# Redesigning an antibody against a ferredoxin subunit

The target is a putative dioxygenase ferredoxin subunit protein from Gammaproteobacteria: MTSSDWTAVARVGEIPDQQCLRCDIDDEPIAVYNLRGEYFAIEDRCSHDDGELADGWVENGCAVCPRHGARFDIRTGRVTAPPAYEDIHSFPLRVVGDVIEVYDDRD

The starting antibody Fv, numbered sequentially along each chain, is: VH: QVQLQQWGAGLLKPSETLSLTCAVYGGSLIGSLLSWIRQPPGKGLEWIGEITDDGDTNYNPSLKSRVTMSVDTSKNQFSLKVSSVTAADTAVYFCARTGHEYWGMDVWGKGTTVTVSS VL: QSVLTQPPSASGTPGQRVSISCSGSSSNIGRSDVWWYQQLPGTAPKLLIFEDNQRPSGVPDRFSGSKSGTSASLAISGLRSEDEADYYCAALDLSLPMMVFGTGTKVTVL

Predicted structure:
Amino acid sequence: MTSSDWTAVARVGEIPDQQCLRCDIDDEPIAVYNLRGEYFAIEDRCSHDDGELADGWVENGCAVCPRHGARFDIRTGRVTAPPAYEDIHSFPLRVVGDVIEVYDDRD
Amino acid sequence: QVQLQQWGAGLLKPSETLSLTCAVYGGSLIGSLLSWIRQPPGKGLEWIGEITDDGDTNYNPSLKSRVTMSVDTSKNQFSLKVSSVTAADTAVYFCARTGHEYWGMDVWGKGTTVTVSS
Amino acid sequence: QSVLTQPPSASGTPGQRVSISCSGSSSNIGRSDVWWYQQLPGTAPKLLIFEDNQRPSGVPDRFSGSKSGTSASLAISGLRSEDEADYYCAALDLSLPMMVFGTGTKVTVL
Repeated sequence: MTSSDWTAVARVGEIPDQQCLRCDIDDEPIAVYNLRGEYFAIEDRCSHDDGELADGWVENGCAVCPRHGARFDIRTGRVTAPPAYEDIHSFPLRVVGDVIEVYDDRD
Repeated sequence: QVQLQQWGAGLLKPSETLSLTCAVYGGSLIGSLLSWIRQPPGKGLEWIGEITDDGDTNYNPSLKSRVTMSVDTSKNQFSLKVSSVTAADTAVYFCARTGHEYWGMDVWGKGTTVTVSS
Repeated sequence: QSVLTQPPSASGTPGQRVSISCSGSSSNIGRSDVWWYQQLPGTAPKLLIFEDNQRPSGVPDRFSGSKSGTSASLAISGLRSEDEADYYCAALDLSLPMMVFGTGTKVTVL
């Protein structure tokens, strides 16, 4: 069952460029990234071994898992490097005033 | 600069087990994704599988029932076994490392020729 | 077994442009970055292109890659005799899952 509402997760300015903030929505670990002033939300999970992507780094718009180097496109959640072979979920995100909100749109 | 050196028995009879080893020099296998690829004579490349430094594997589904890979971090080595070989397993076998710079197989061993007698 | 399809051969004279196609599907090229590998005669493959169209350090800019839909292409401009080699595309196939290679293209320099 998906959330029926948007969740406030951070304020503009709280997430440095090329970094992320961890949050949980409906027991889903989510990472919210800042890419040159645009914000994106993806699962805080590597589909290979369930490692936390927020423990890694950002490279060329991709989240890199620190455990084995699997990569995920931050804008889309698409897997871009082995040993992961499965996309992760990308969540709708909006900025209302200076508040960053994320919506759990999973069915 | 990372280099790979590989070895193993090159002549096998049908039903034997192919066993190859690849050693990593000029760096550690820690944090690397390590692969085996083969190439039958006059044919293209076939991905056999990959293994992480902590032993997690993914194998080509068509070979999975016969393939086992392992890693020995204390020796900086990883290995391939293919059981119940036939003439169809005759090929040059390469090991390769996927690094973090290009996310592709950017370091390759020189290959080991394996011939399975008919 | 999922395979990326390439023409078996291509040829050109020195200085010409040669293009190599790589045809895949929605489970691989349609969703994955494309890599290209060059295999000189009697040697191991060498990474030539990553992220569809990027060159590793040391690869000349006369090698270029592109991708559209479920197909990719490698172009060699200013063809040289040292470019005579086999060329393979590669991608992740998310349905298997595994890394998959193309069937290979032998480039001959006339």

All structures and effects on binding described here come from computation, and none is measured in an experiment.

1. What is the predicted effect of heavy G31→N on binding? None. The glycine, in CDR-H1, has no consistent contact with the target, while the asparagine reaches target R67. That added touch appears to be worth little, and the starting design remains the incumbent.

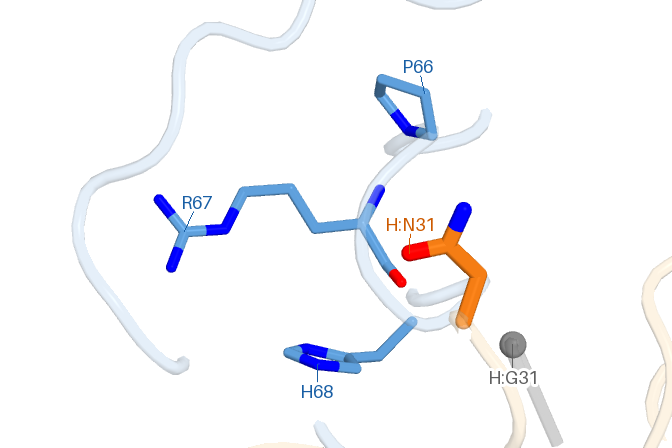
Heavy G31→N is shown near target P66, R67 and H68, with the old side chain in gray, the new one in orange and target residues in blue. Only one of the repeated predictions is pictured each time, with dashes for its possible hydrogen bonds; a bond that most other predictions lack is treated as absent in the text.

2. Does heavy W103→L / light L94→F cost us anything? Yes, some predicted binding is lost. In CDR-H3, the tryptophan spreads across target V64, G69, R71 and A81, but the smaller leucine reaches only G69 and R71. In CDR-L3, the phenylalanine meets target V79 and Y85, just as its predecessor does. Heavy L33 also loses touch with target P83. Thinner packing may explain the decline, though neither replacement is tested alone, and both are dropped.

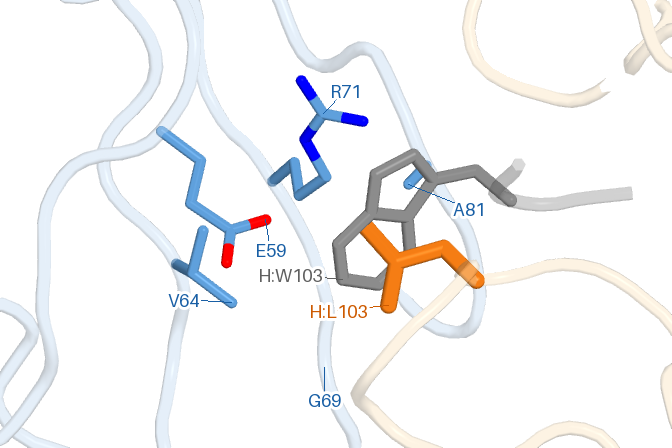
Heavy W103→L is shown with target E59, V64, G69, R71 and A81.

3. Is light D33→S likely to strengthen binding? No, it is predicted to be about neutral. Aspartate and serine alike only graze target T80 from this CDR-L1 position. Heavy W103 slips away from target V64 and G69 with no evident net cost, and the incumbent stays.

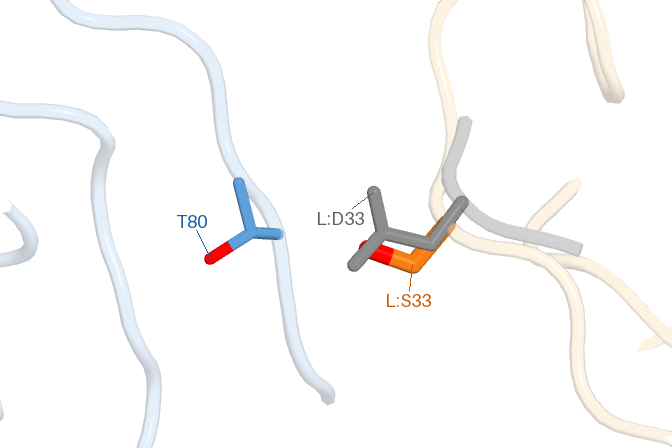
Light D33→S is shown beside target T80.

4. Does heavy D54→P / light P97→D make the antibody bind better? No, it is predicted to bind worse. The proline in CDR-H2 still rests against target H68 but cannot make the aspartate's hydrogen bond, and heavy T52 loses contact with target P83. The new aspartate in CDR-L3 keeps the contact with target Y85, although its charge may sit poorly near target E86. Either replacement could be responsible, and neither is kept.

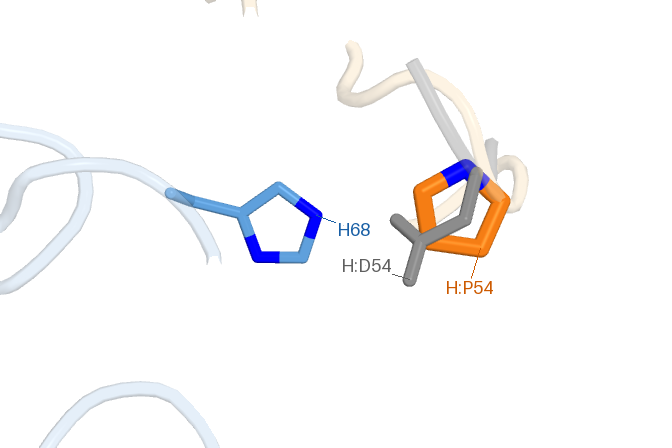
Heavy D54→P is shown beside target H68.

5. What consequence does light E51→D / light P97→R have? Predicted binding becomes stronger. The arginine preserves the proline's contact with target Y85 and adds a salt bridge to target E86. In CDR-L2, the shorter aspartate keeps the salt bridge to target R71 but gives up a hydrogen bond to N60. Elsewhere, light L92 gains contact with target V79, and heavy T52 leaves target P83. The new charge pair is a plausible source of the gain, though this design does not isolate it. Both replacements enter the incumbent.

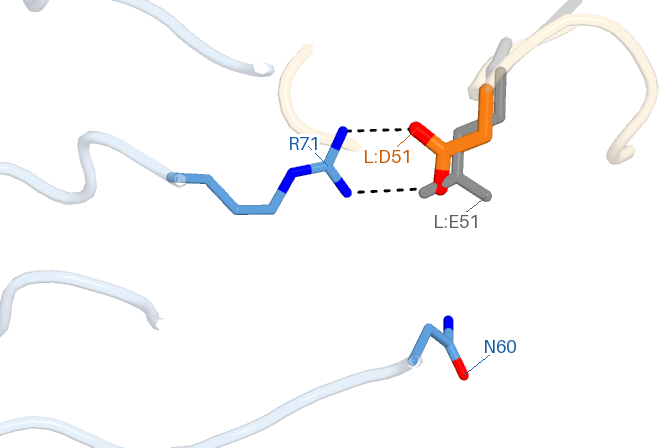
Light E51→D is shown with target N60 and R71.

6. What is the call on heavy E50→Y / light R97→L: keep, cut or indifferent? Cut, because predicted binding is far worse. Like the glutamate, the tyrosine in CDR-H2 hydrogen-bonds to target Y85, and it adds a bond to the backbone of target P83. The leucine still touches target Y85 but forfeits the salt bridge to E86. Neighbors shift too: heavy D53 takes over the bond to target H68 from heavy D54, heavy N58 engages target Y85, and heavy H100 leaves target G69. The new hydrogen bonds apparently cannot offset the lost charge pair, the adjustment to a bulky ring, or both.

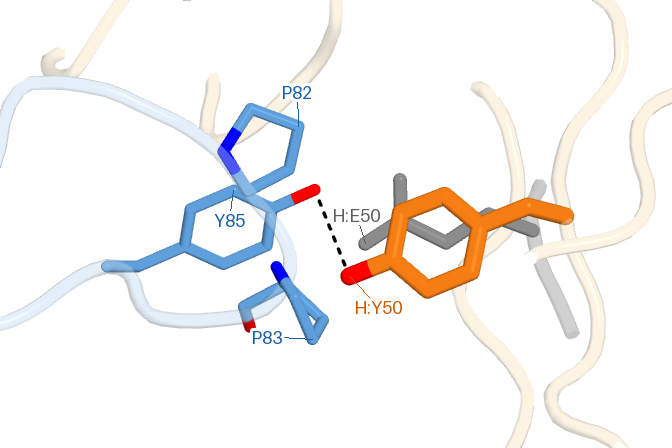
Heavy E50→Y is shown with target P82, P83 and Y85.

7. What change in modelled binding follows heavy D56→I / light M98→I? None. In CDR-H2, a hydrogen bond to target H48 gives way to nonpolar contact with the same residue, perhaps an even trade. Light position 98, in CDR-L3, only brushes target Y85 with either side chain. Light R97 settles against target E86 and light M99 against target P82, without net benefit, so the incumbent stands.

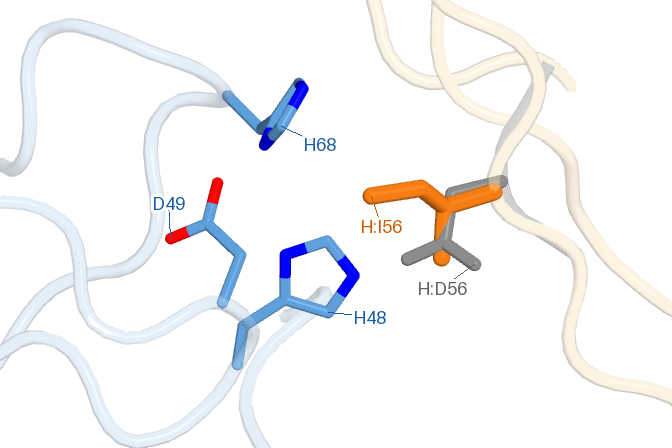
Heavy D56→I is shown with target H48, D49 and H68.

8. Is there a cost to heavy E50→R / heavy T52→A? Yes, predicted binding falls sharply. In the incumbent's CDR-H2, E50 hydrogen-bonds to target Y85 and T52 lies against target H68. The variant cannot be placed on the target reliably, so its contacts are unknown. Reversing a charge while trimming a nearby side chain may disrupt this patch, and both replacements are discarded.

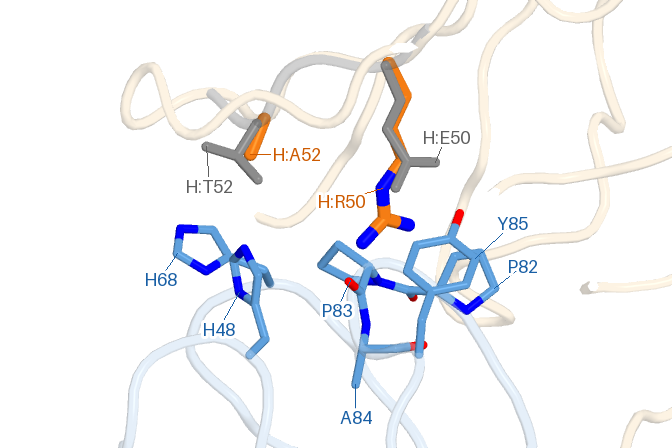
Heavy E50→R / heavy T52→A is laid onto the earlier design's pose, with target H48, H68, P82, P83, A84 and Y85.

9. Is heavy Y102→P likely to tighten binding? No, it is expected to weaken it. Neither residue holds a steady target contact from this CDR-H3 position, so the effect is probably indirect, with proline restricting the loop's backbone. Heavy W103 loses target V64, heavy D54 eases off target H68, and light D33 loses the salt bridge it makes to target R71 in the incumbent. New contacts from heavy D53 to target H68 and light M99 to target P82 do not appear to compensate. The tyrosine stays.

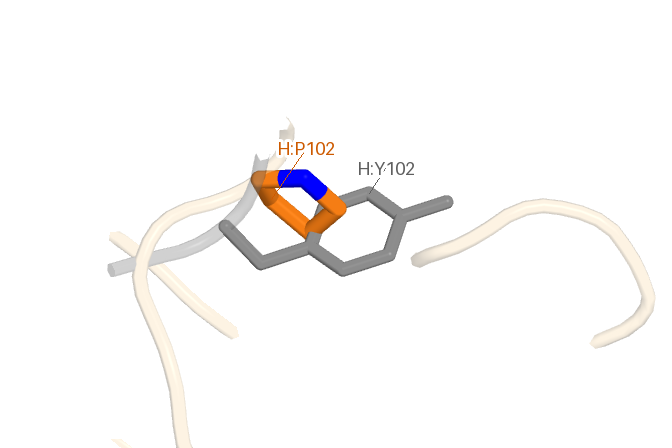
Heavy Y102→P is shown with the old binder laid onto the new pose and no target residue close enough to draw.

10. Does heavy W103→G / light D33→S help the antibody bind? Yes, predicted binding goes up. The tryptophan's contacts with target V64, R71 and A81 give way to a glycine that only skims R71, A81 and P82. The serine exchanges the aspartate's salt bridge to target R71 for close contact with T80 and a hydrogen bond to its backbone. Light D51 also loses its bridge to target R71, and heavy D54 loosens against target H68. In return, heavy H100 meets target P66 and H68, heavy D53 bonds to target H68, and light R31 escapes the like charge of target R78. Since the serine alone is neutral in the starting design, removing the large ring may be what lets the loops settle differently. The pair joins the incumbent.

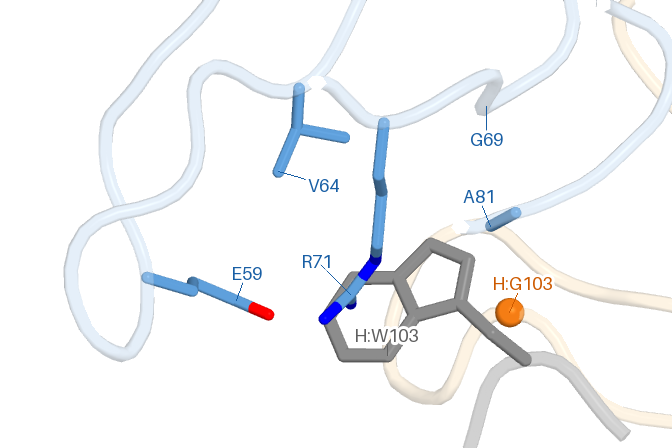
Heavy W103→G is shown with target E59, V64, G69, R71 and A81.

11. What does heavy E50→Q / light L92→Y do to binding? It becomes much weaker in the prediction. The glutamine retains the hydrogen bond to target Y85 but no longer nestles against it. In CDR-L3, the leucine covers target T80, A81, P82 and Y85, whereas the tyrosine keeps only P82 and Y85. Light S32 and S33 lose their bonds to the backbone of target V79 and T80, and light R31 again approaches target R78, although heavy N58 gains a bond to target Y85. The larger ring may push CDR-L1 away, but its effect cannot be separated from the glutamine's. Neither is kept.

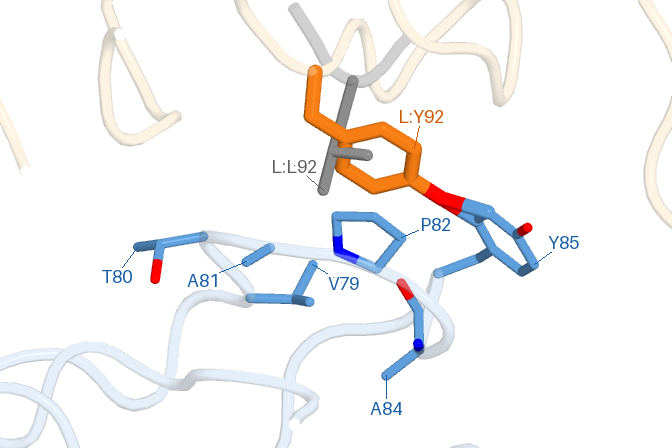
Light L92→Y is shown with target V79, T80, A81, P82, A84 and Y85.

12. Keep, cut or indifferent for heavy T52→L / light S33→T? Cut, as modelled binding worsens. The leucine extends the old contact with target H68 to H48 and P83, and the new light-chain threonine preserves the serine's interactions with target T80. These contacts do not explain the decline, a reminder that touching more of the target need not help.

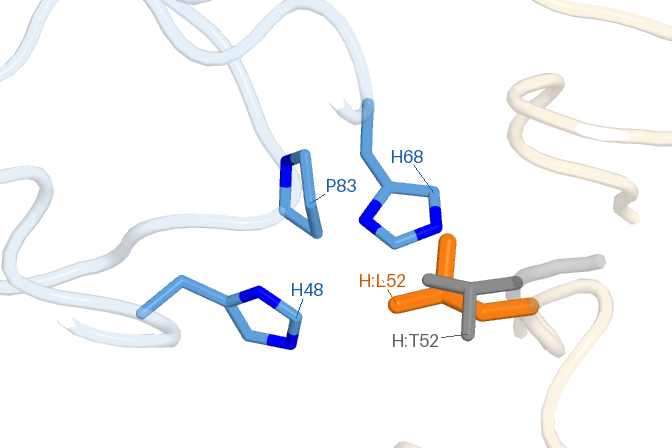
Heavy T52→L is shown with target H48, H68 and P83.

13. Which word describes predicted binding when heavy Y102→P is made in the current incumbent? Decline. Both residues lie at the fringe of target R71, but with proline, neighboring heavy E101 loses its backbone hydrogen bond to R71 and comes near the like charge of target E59. As in design 9, altered loop shape is a reasonable inference, and the incumbent holds.

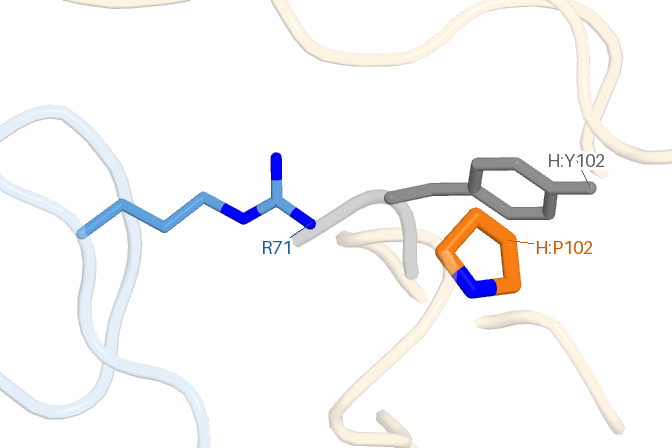
Heavy Y102→P is shown beside target R71.

14. Do we give up anything with heavy G31→N / heavy Y102→P? Yes, computed binding drops. The asparagine firms up a faint contact with target R67, while the proline, like the tyrosine, hardly reaches R71. Light S32 loses its bond to the backbone of target V79, and light Q54 leaves target N60. Like charges also draw together, heavy E101 with target E59 and light R31 with target R78. Proline is the likelier cause, given its effect alone in design 13, and both replacements are dropped.

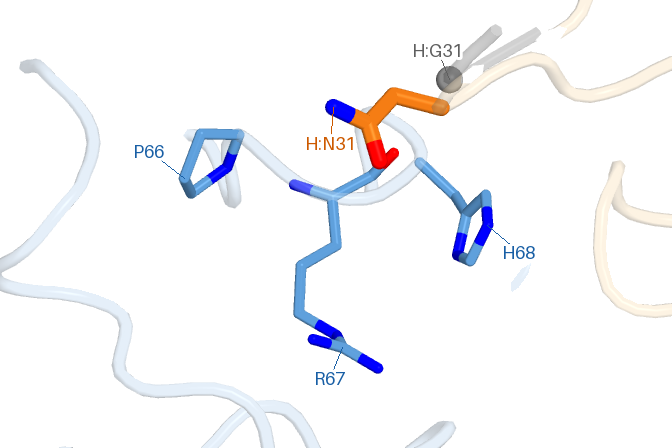
Heavy G31→N is shown with target P66, R67 and H68.

15. Is light D51→L likely to strengthen binding? Yes, that is the prediction. Without its earlier salt bridge, the aspartate merely grazes target N60. The leucine fits against target C62 and T80, and light Q54 gains a hydrogen bond to target N60, though heavy H100 loses contact with target H68. Trading a charge that has no partner on the target for nonpolar contact plausibly explains the gain, and the leucine is kept.

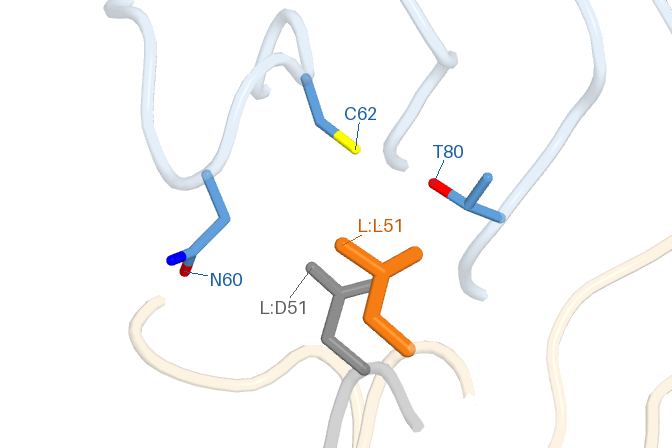
Light D51→L is shown with target N60, C62 and T80.

Design 15 is the best overall, with a confidently modelled interface and far better predicted binding than the start. It carries heavy W103→G / light D33→S / light E51→L / light P97→R.

Its sequence is: VH: QVQLQQWGAGLLKPSETLSLTCAVYGGSLIGSLLSWIRQPPGKGLEWIGEITDDGDTNYNPSLKSRVTMSVDTSKNQFSLKVSSVTAADTAVYFCARTGHEYGGMDVWGKGTTVTVSS VL: QSVLTQPPSASGTPGQRVSISCSGSSSNIGRSSVWWYQQLPGTAPKLLIFLDNQRPSGVPDRFSGSKSGTSASLAISGLRSEDEADYYCAALDLSLRMMVFGTGTKVTVL

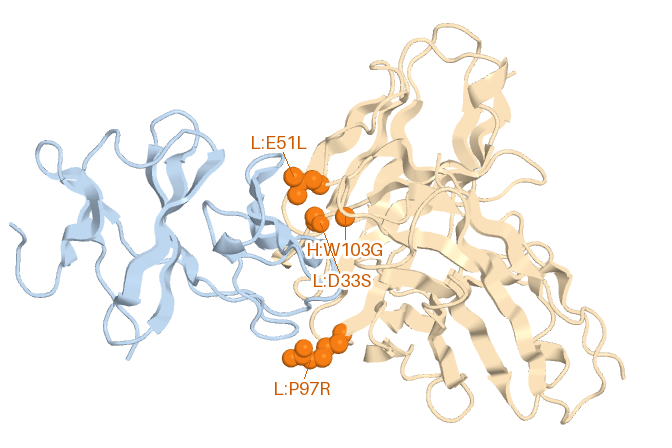
The whole final complex shows the target in pale blue and the binder in pale orange, with side chains that differ from the start as orange spheres.

The predictions favor a binder that follows the target's loop from V79 to D87 closely. Nonpolar side chains at heavy L33 and light W35, L92, L94 and M99 cover this stretch, including its prolines and Y85, while heavy E50 hydrogen-bonds to Y85. Small polar residues at light 32 and 33 bond to the loop's backbone, and arginines at light 97 and 31 pair with target E86 and D87.

Around that core, the favored design has heavy D53 and D54 bonding to target H68, and heavy D56 to target H48, where isoleucine also seems tolerated. Glycine at heavy 103 works alongside serine at light 33, with the backbone of heavy H100 and E101 holding target R71. In that setting, light 51 does better as leucine than as aspartate.

The predictions argue most directly against proline at heavy 102. They also suggest leaving heavy E50 alone, since every design that replaces it fares far worse, though always with a second replacement present. With the same caveat, they discourage extra bulk at light 92 or heavy 52, proline at heavy 54, and aspartate or leucine at light 97.